Mutations in a minibinder against ribosomal protein bS6

Our target was bS6, a protein of the small ribosomal subunit, from Nitrospirota. The site lay along one of its beta strands and took in parts of the neighboring strands, helices and loops.

Target sequence: MKLYESLCILRPVQAETENERVIEKMKEVLSQAGANILKLDNSGKKKLAYDIQHERKGTYITVQFEGPPTVVFELERFQRMEDQVMKFMTVRLNPSDLVAVGEASVEEAEDGGIQ

Starting binder, 71 residues: NESPYRGFQRVTVEYRDKNGNVREKTLYLRPDGKGPYVEFKSGIVYSSYREAARALLADPNVLSVTILEVQ

This is the structural model for those sequences.
């Protein structure tokens, strides 16, 4: 079991129910592949630092999870095929990257801020 | 293995080239964040793989960034 963080940027022109559909599907993919979701953050619509496919805004979804390495392959397969996902990344985390989450309530953690 | 990048973090990047074609390339970063061994000119040092991935993803032409294993 290893720690990962996934960030994906969704198209801004979709209804929020479409964002919720994508999030629910990612949770399903992660769970079925044997991952434990540690944190999920939906940042809402944000202005991009640059245009992505002529979009000036996007929704940032950050998911931190623990699982076997094969989970990443399944998650990225979904993200690559999903039209609403404009960009995505997956990074392996060290346990120290999550230290603050373990000592603070989940409600008080604000991950995925973009400056 | 005879790679000069032994022990570096392998980074997979998918990007769109000037002709609109999706391509893939491999980059290498130092495991402890002391500075990337990279083939590009910048030599930028990142404080974490998370920061490195976010910086790479900020490029308008980059579609995905994956950083999973050291080799």
């Amino acid at each position: 079991m290893k720690l990962y963080e996934s960030l994906c940027i969704l198209r801004p022109v979709q209804a929020e129910t479409e964002n919720e559909r994508v999030i629910e599907k990612m949770k399903e993919v992660l769970s079925q592949a044997g991952a434990n979701i540690l944190k999920l953050d939906n940042s809402g619509k944000k202005k991009l630092a640059y245009d992505i496919q002529h979009e000036r805004k996007g929704t940032y979804i950050t998911v931190q999870f623990e699982g076997p390495p094969t989970v990443v392959f399944e998650l990225e397969r979904f993200q690559r095929m999903e039209d609403q996902v404009m960009k995505f990344m997956t990074v392996r985390l060290n346990p120290s990257d999550l230290v603050a989450v373990g000592e603070a309530s989940v409600e008080e953690a604000e991950d995925g801020g973009i400056q | 293995n005879e790679s000069p990048y032994r022990g570096f973090q392998r980074v997979t990047v998918e990007y769109r080239d000037k002709n609109g074609n999706v391509r893939e390339k491999t980059l290498y970063l130092r495991p402890d964040g002391k500075g990337p061994y990279v083939e590009f000119k910048s030599g930028i040092v990142y404080s974490s793989y998370r920061e490195a991935a976010r910086a790479l993803l900020a490029d308008p032409n980059v579609l995905s960034v994956t950083i999973l294993e050291v080799q």

Every structure and every change in binding here came from computation, with nothing measured at the bench.

In the starting model, the binder's fifth strand paired with target residues F88 to R92, while its first helix lay over target M89. Each mutant was compared with the template, meaning the best design up to that point.

1. In the predictions, R50H appeared to compromise binding severely. Binder R50, in the first helix, had rested against target E5 and formed a salt bridge with it. Histidine, shorter and mostly uncharged, probably could not replace that pairing, and the mutant had no reliable pose.

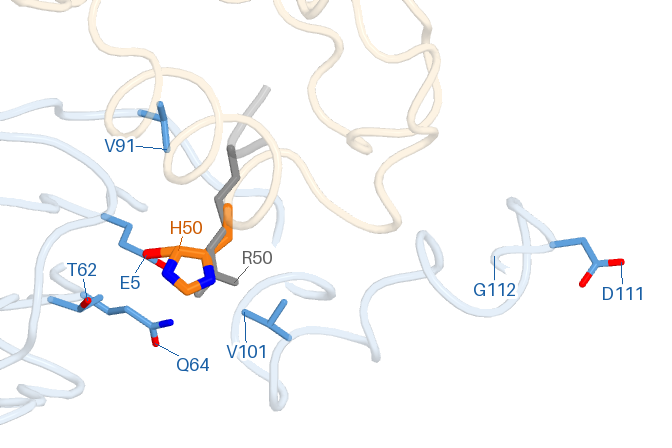
R50H near target E5, Q64 and V91, with the old side chain gray, the new one orange and target residues blue. Here and below, any dashes link polar atoms that lie close in one sampled model; some don't hold up in repeat predictions, and the text doesn't count them.

2. Next came L57Y, and the computed verdict was a large loss. From the same helix, binder L57 had nestled against target K87, F88 and M89, with backbone hydrogen bonds to target Y50 and K87. No convincing complex emerged with tyrosine, whose bulky, polar-tipped ring may not have fitted.

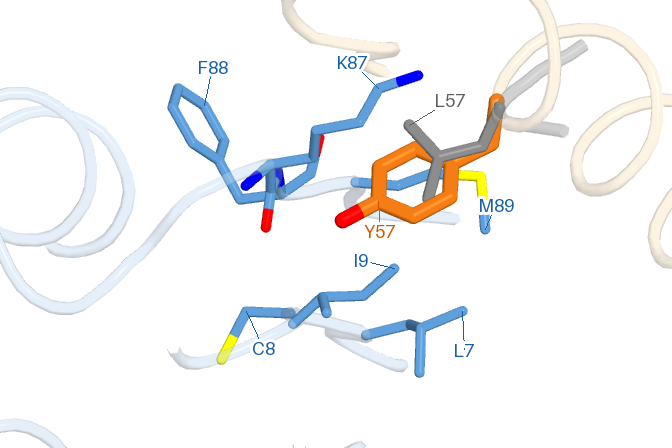
L57Y with target I9, K87, F88 and M89.

3. Consider L68W, which sharply lowered the predicted affinity relative to the template. Binder L68, on the fifth strand, had made hydrophobic contact with target Y4 and V72. Tryptophan was plausibly too large for that patch, and the binder could no longer be placed with confidence.

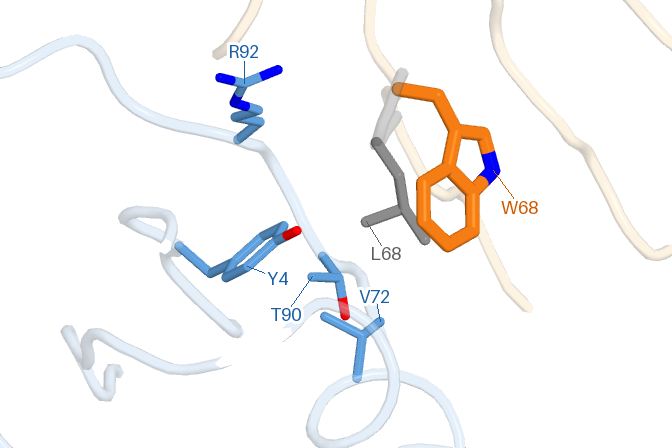
L68W with target Y4, V72, T90 and R92.

4. After R50N, the expected affinity was far lower. The binder's placement became uncertain, and a short, neutral asparagine could not reproduce the salt bridge to target E5. Together with histidine, this suggested that the position needed arginine's reach, its charge, or both.

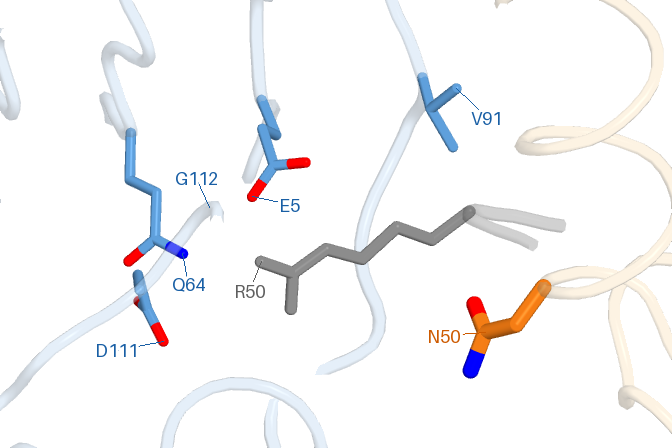
R50N laid onto the template's pose, near target E5, Q64 and V91.

5. By the calculations, L57F appeared to weaken binding. Phenylalanine kept the hydrophobic character that binder L57 had offered target K87, F88 and M89, yet gave no dependable pose. The loss was milder than with tyrosine, so perhaps the ring was awkward and the hydroxyl an added burden.

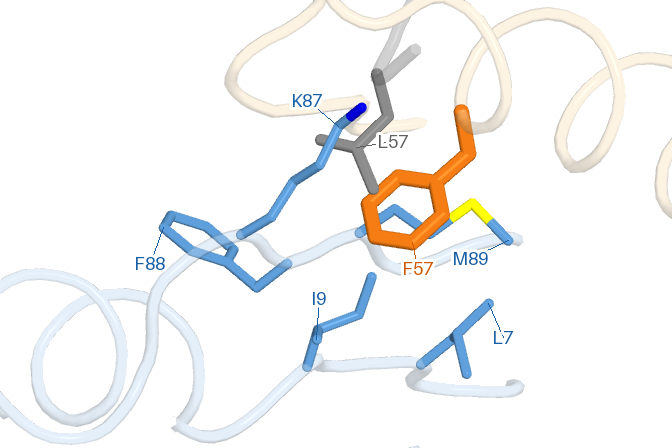
L57F with target I9, K87, F88 and M89.

6. For V65E, the modelled verdict was a heavy loss. Binder V65 had sat midway along the strand pairing, sharing backbone hydrogen bonds with target F88 and T90. The mutant found no clear docking position, possibly because glutamate favors strands less than valine does and is costly to bury.

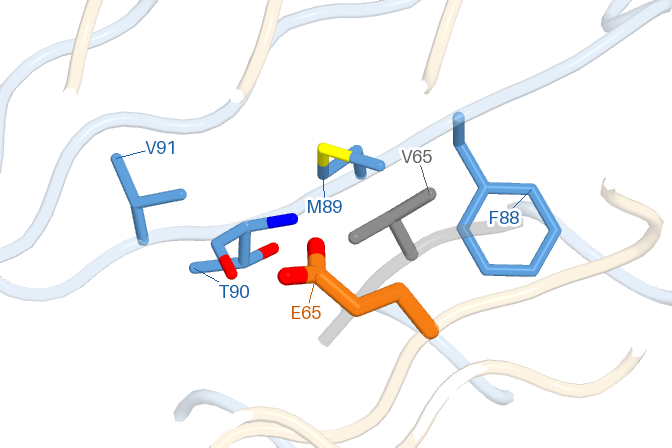
V65E beside target F88 through V91.

7. Take T66K, which left the predicted affinity far below the template's. On the fifth strand, binder T66 had touched target E76 and hydrogen-bonded to it. Lysine offered a complementary charge, but no trustworthy pose resulted. Threonine's short reach and strand-favoring shape probably mattered more.

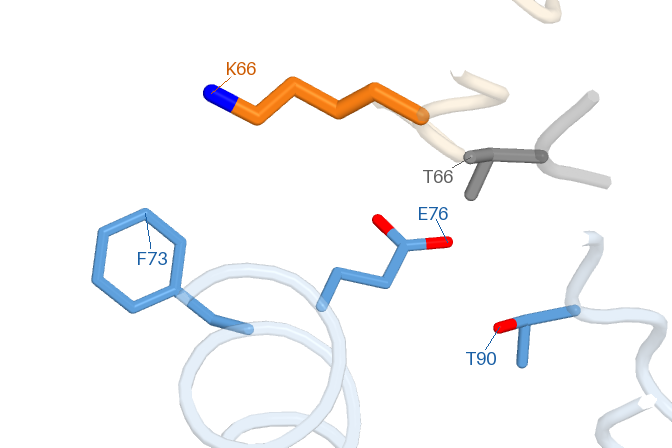
T66K laid onto the template's pose, near target F73, E76 and T90.

8. After L57A, the computed affinity was much lower. Alanine removed most of the binder side chain that had met target K87, F88 and M89, and the complex became uncertain. With two larger residues and a smaller one all faring worse, the spot seemed to prefer leucine's size and shape.

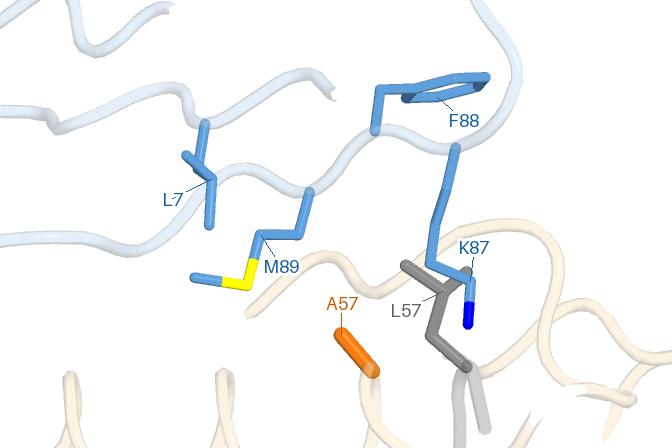
L57A with target L7, K87, F88 and M89.

9. As modelled, V62D appeared to damage binding badly. Binder V62, in the loop before the fifth strand, had made a backbone hydrogen bond to target K87. Despite that nearby positive charge, aspartate gave no credible pose. The hydrophobic valine may have helped hold the loop in shape.

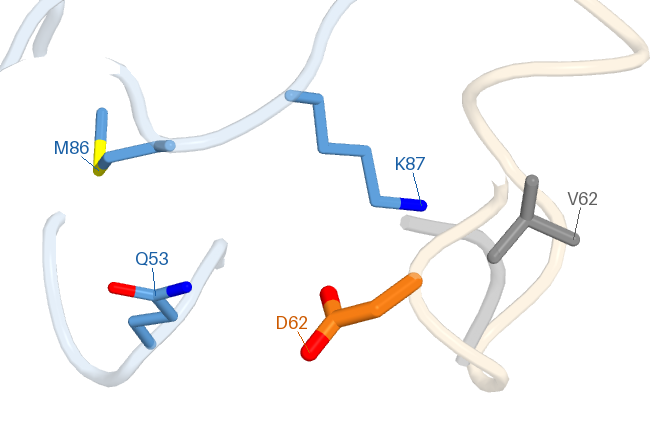
V62D with target Q53, M86 and K87.

10. On I67V, the predicted verdict was a steep loss. Binder I67 had paired its backbone with target T90 and R92 and leaned on target V91. Valine is just one carbon smaller, yet the pose became unreliable, suggesting that close packing here supported the strand pairing.

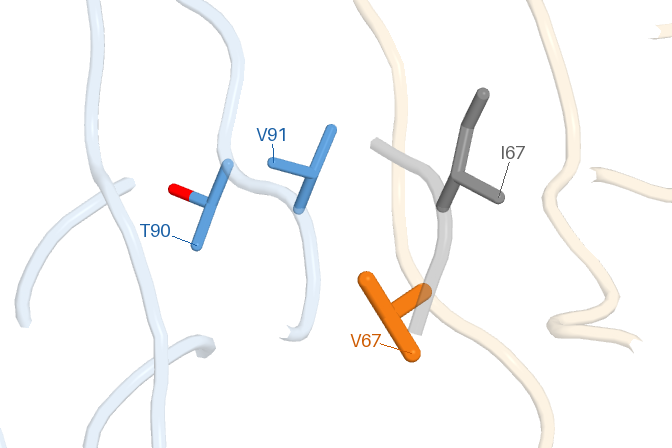
I67V beside target T90 and V91.

11. Now consider E69P, which greatly raised the predicted affinity. Binder E69, late in the fifth strand, had formed salt bridges with target K2 and R92. Proline gave these up and lay against R92 as the binder shifted. Its rigid ring may have steadied the end of the strand. This mutant became the template.

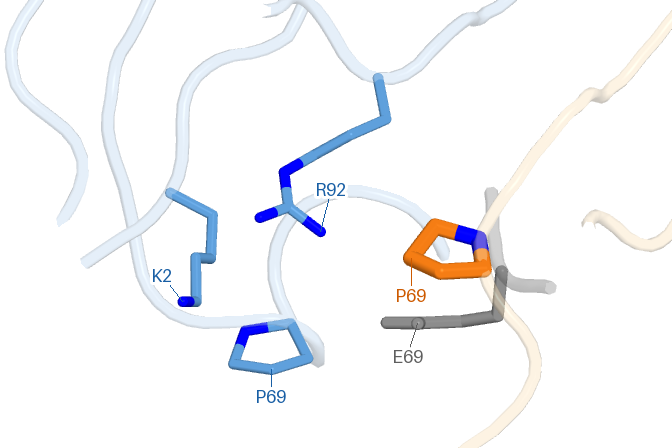
Binder mutation E69P with the target's K2, R92 and its own P69.

12. After E14Y, the expected affinity was about the same. Binder E14, on the first strand, had formed a salt bridge with target R80, whereas tyrosine only grazed that residue in a shifted pose. The bridge therefore seemed dispensable, though the template kept E14.

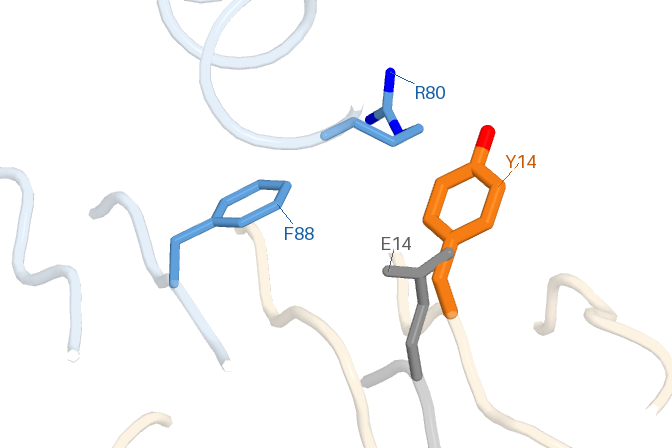
E14Y with target R80 and F88.

13. In the computation, K41D appeared to impair binding greatly. Neither residue at this binder loop position held a lasting contact with the target, although the pose moved. The mutation reversed a charge, but the contacts did not explain the loss.

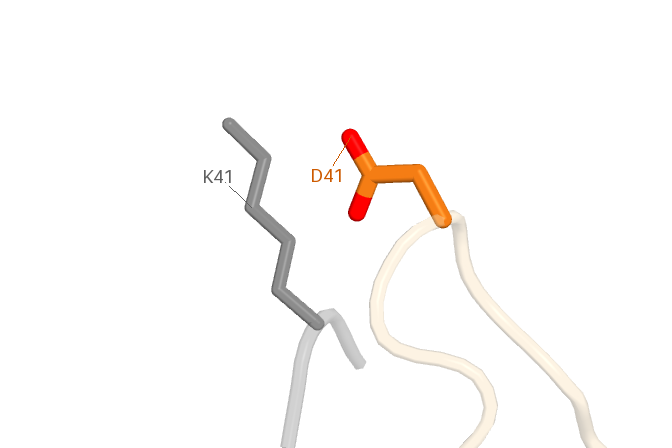
K41D, with the old binder laid onto the new pose and no target residue close enough to draw.

14. For E39D, the calculated verdict was a loss. The mutation shortened an acidic side chain on the binder's third strand, and the pose changed. Neither version steadily engaged the target, so any effect was presumably indirect, perhaps through aspartate's poorer fit to strands.

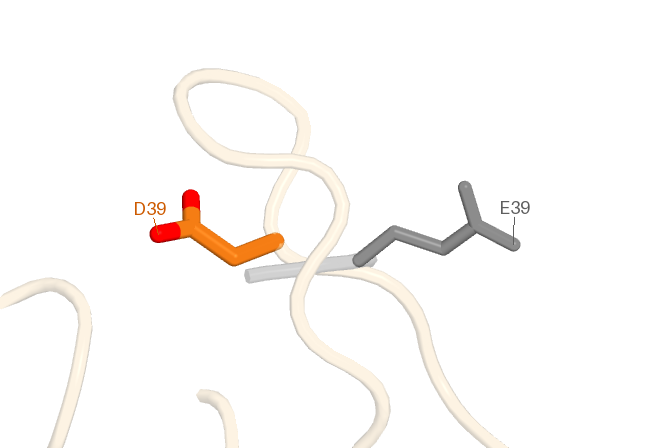
E39D, with no target residue near enough to show.

15. Take R54D, which lowered the modelled affinity drastically. In this template, binder R54 had reached from the first helix to cover target M89 and form a salt bridge with target E5. Aspartate left no well-defined complex, probably because it was too short for M89 and repelled E5.

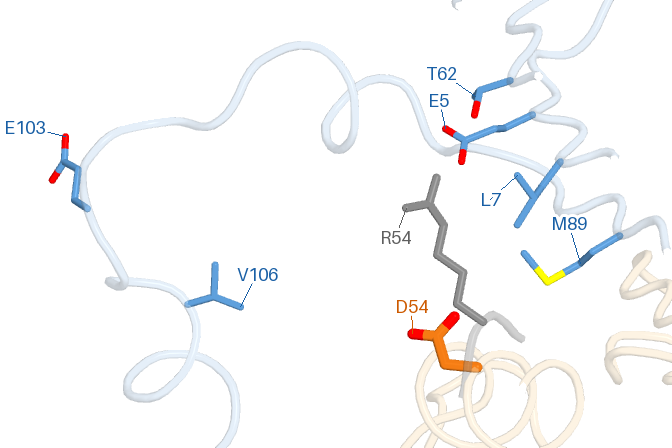
R54D with target E5, L7, T62 and M89.

16. After S48D, the predicted affinity was lower. This binder position, just before the first helix, had no persistent target contact in either form. The pose shifted and binder R50 picked up a contact with target V91, so the contacts offered no clear reason for the decline.

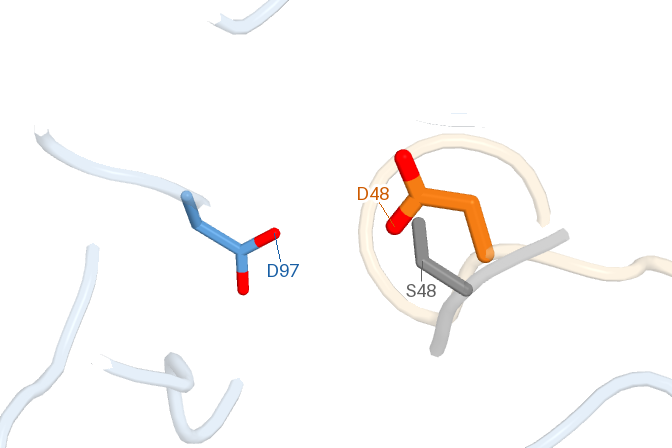
S48D with target D97.

17. According to the predictions, F40V appeared to boost binding. Binder F40, in a loop, had only brushed target G113, and valine made no regular contact. The binder resettled, however, bringing its Y49 against target V91, which may account for the gain. F40V joined E69P in the template.

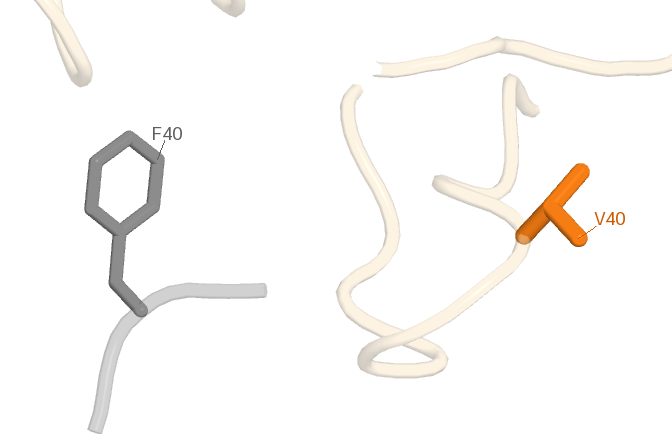
F40V, with the old binder laid onto the new pose and no target residue within drawing range.

18. For Y49P, the computed verdict was a gain. At the start of the binder's first helix, proline met target V91 as tyrosine had. Binder R50 stopped packing against target E5 but kept its salt bridge. Proline suits a helix's first turn and may have stiffened it while preserving the hydrophobic contact. The mutation was kept.

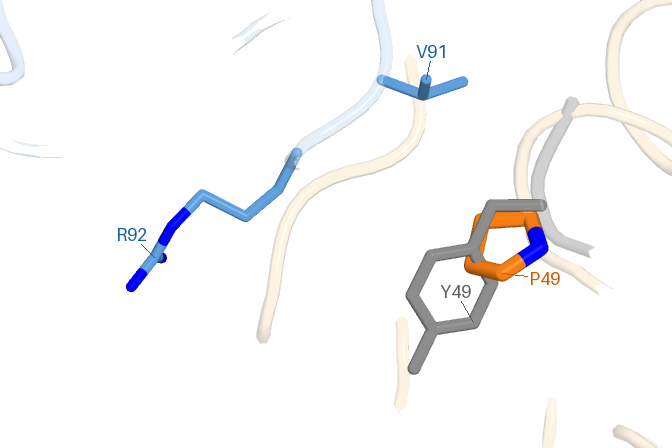
Y49P with target V91 and R92.

The best design overall thus carried F40V, Y49P and E69P. It was predicted to bind far better than the start, and its interface was modelled with confidence.

Final sequence: NESPYRGFQRVTVEYRDKNGNVREKTLYLRPDGKGPYVEVKSGIVYSSPREAARALLADPNVLSVTILPVQ

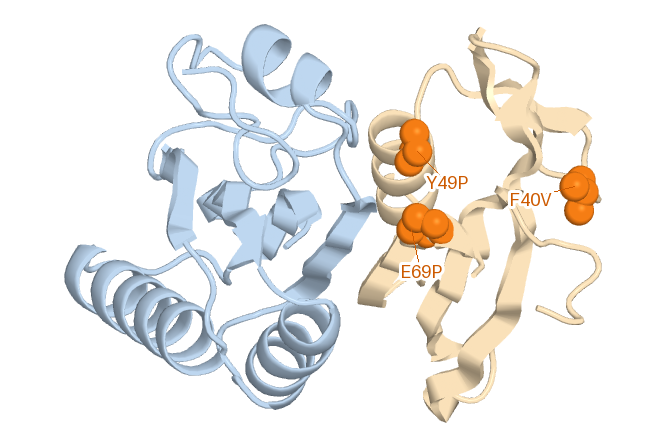
The whole final complex, with the target pale blue, the binder pale orange and side chains that differ from the start as orange spheres.

So what did this target want? The predictions favored a binder strand whose L63, V65 and I67 paired with the backbone of target F88, T90 and R92. Along that strand they preferred branched hydrophobic residues at 65 and 67, threonine at 66 for target E76, leucine at 68 against target Y4, and proline at 69 against target R92.

On the binder's helix, they favored proline at 49 over target V91, arginine at 50 for target E5, arginine at 54 over target M89, and leucine at 57 against target K87 to M89. In the binder's loops, valine was preferred at 40 and 62, while the salt bridge from position 14 seemed optional.

The predictions argued against the aromatic residues tried at binder positions 57 and 68, shorter side chains at 50, 57 and 67, and lysine at 66. They also disfavored glutamate at 65 and aspartate at 39, 41, 48, 54 and 62, even where the residue had no steady contact with the target.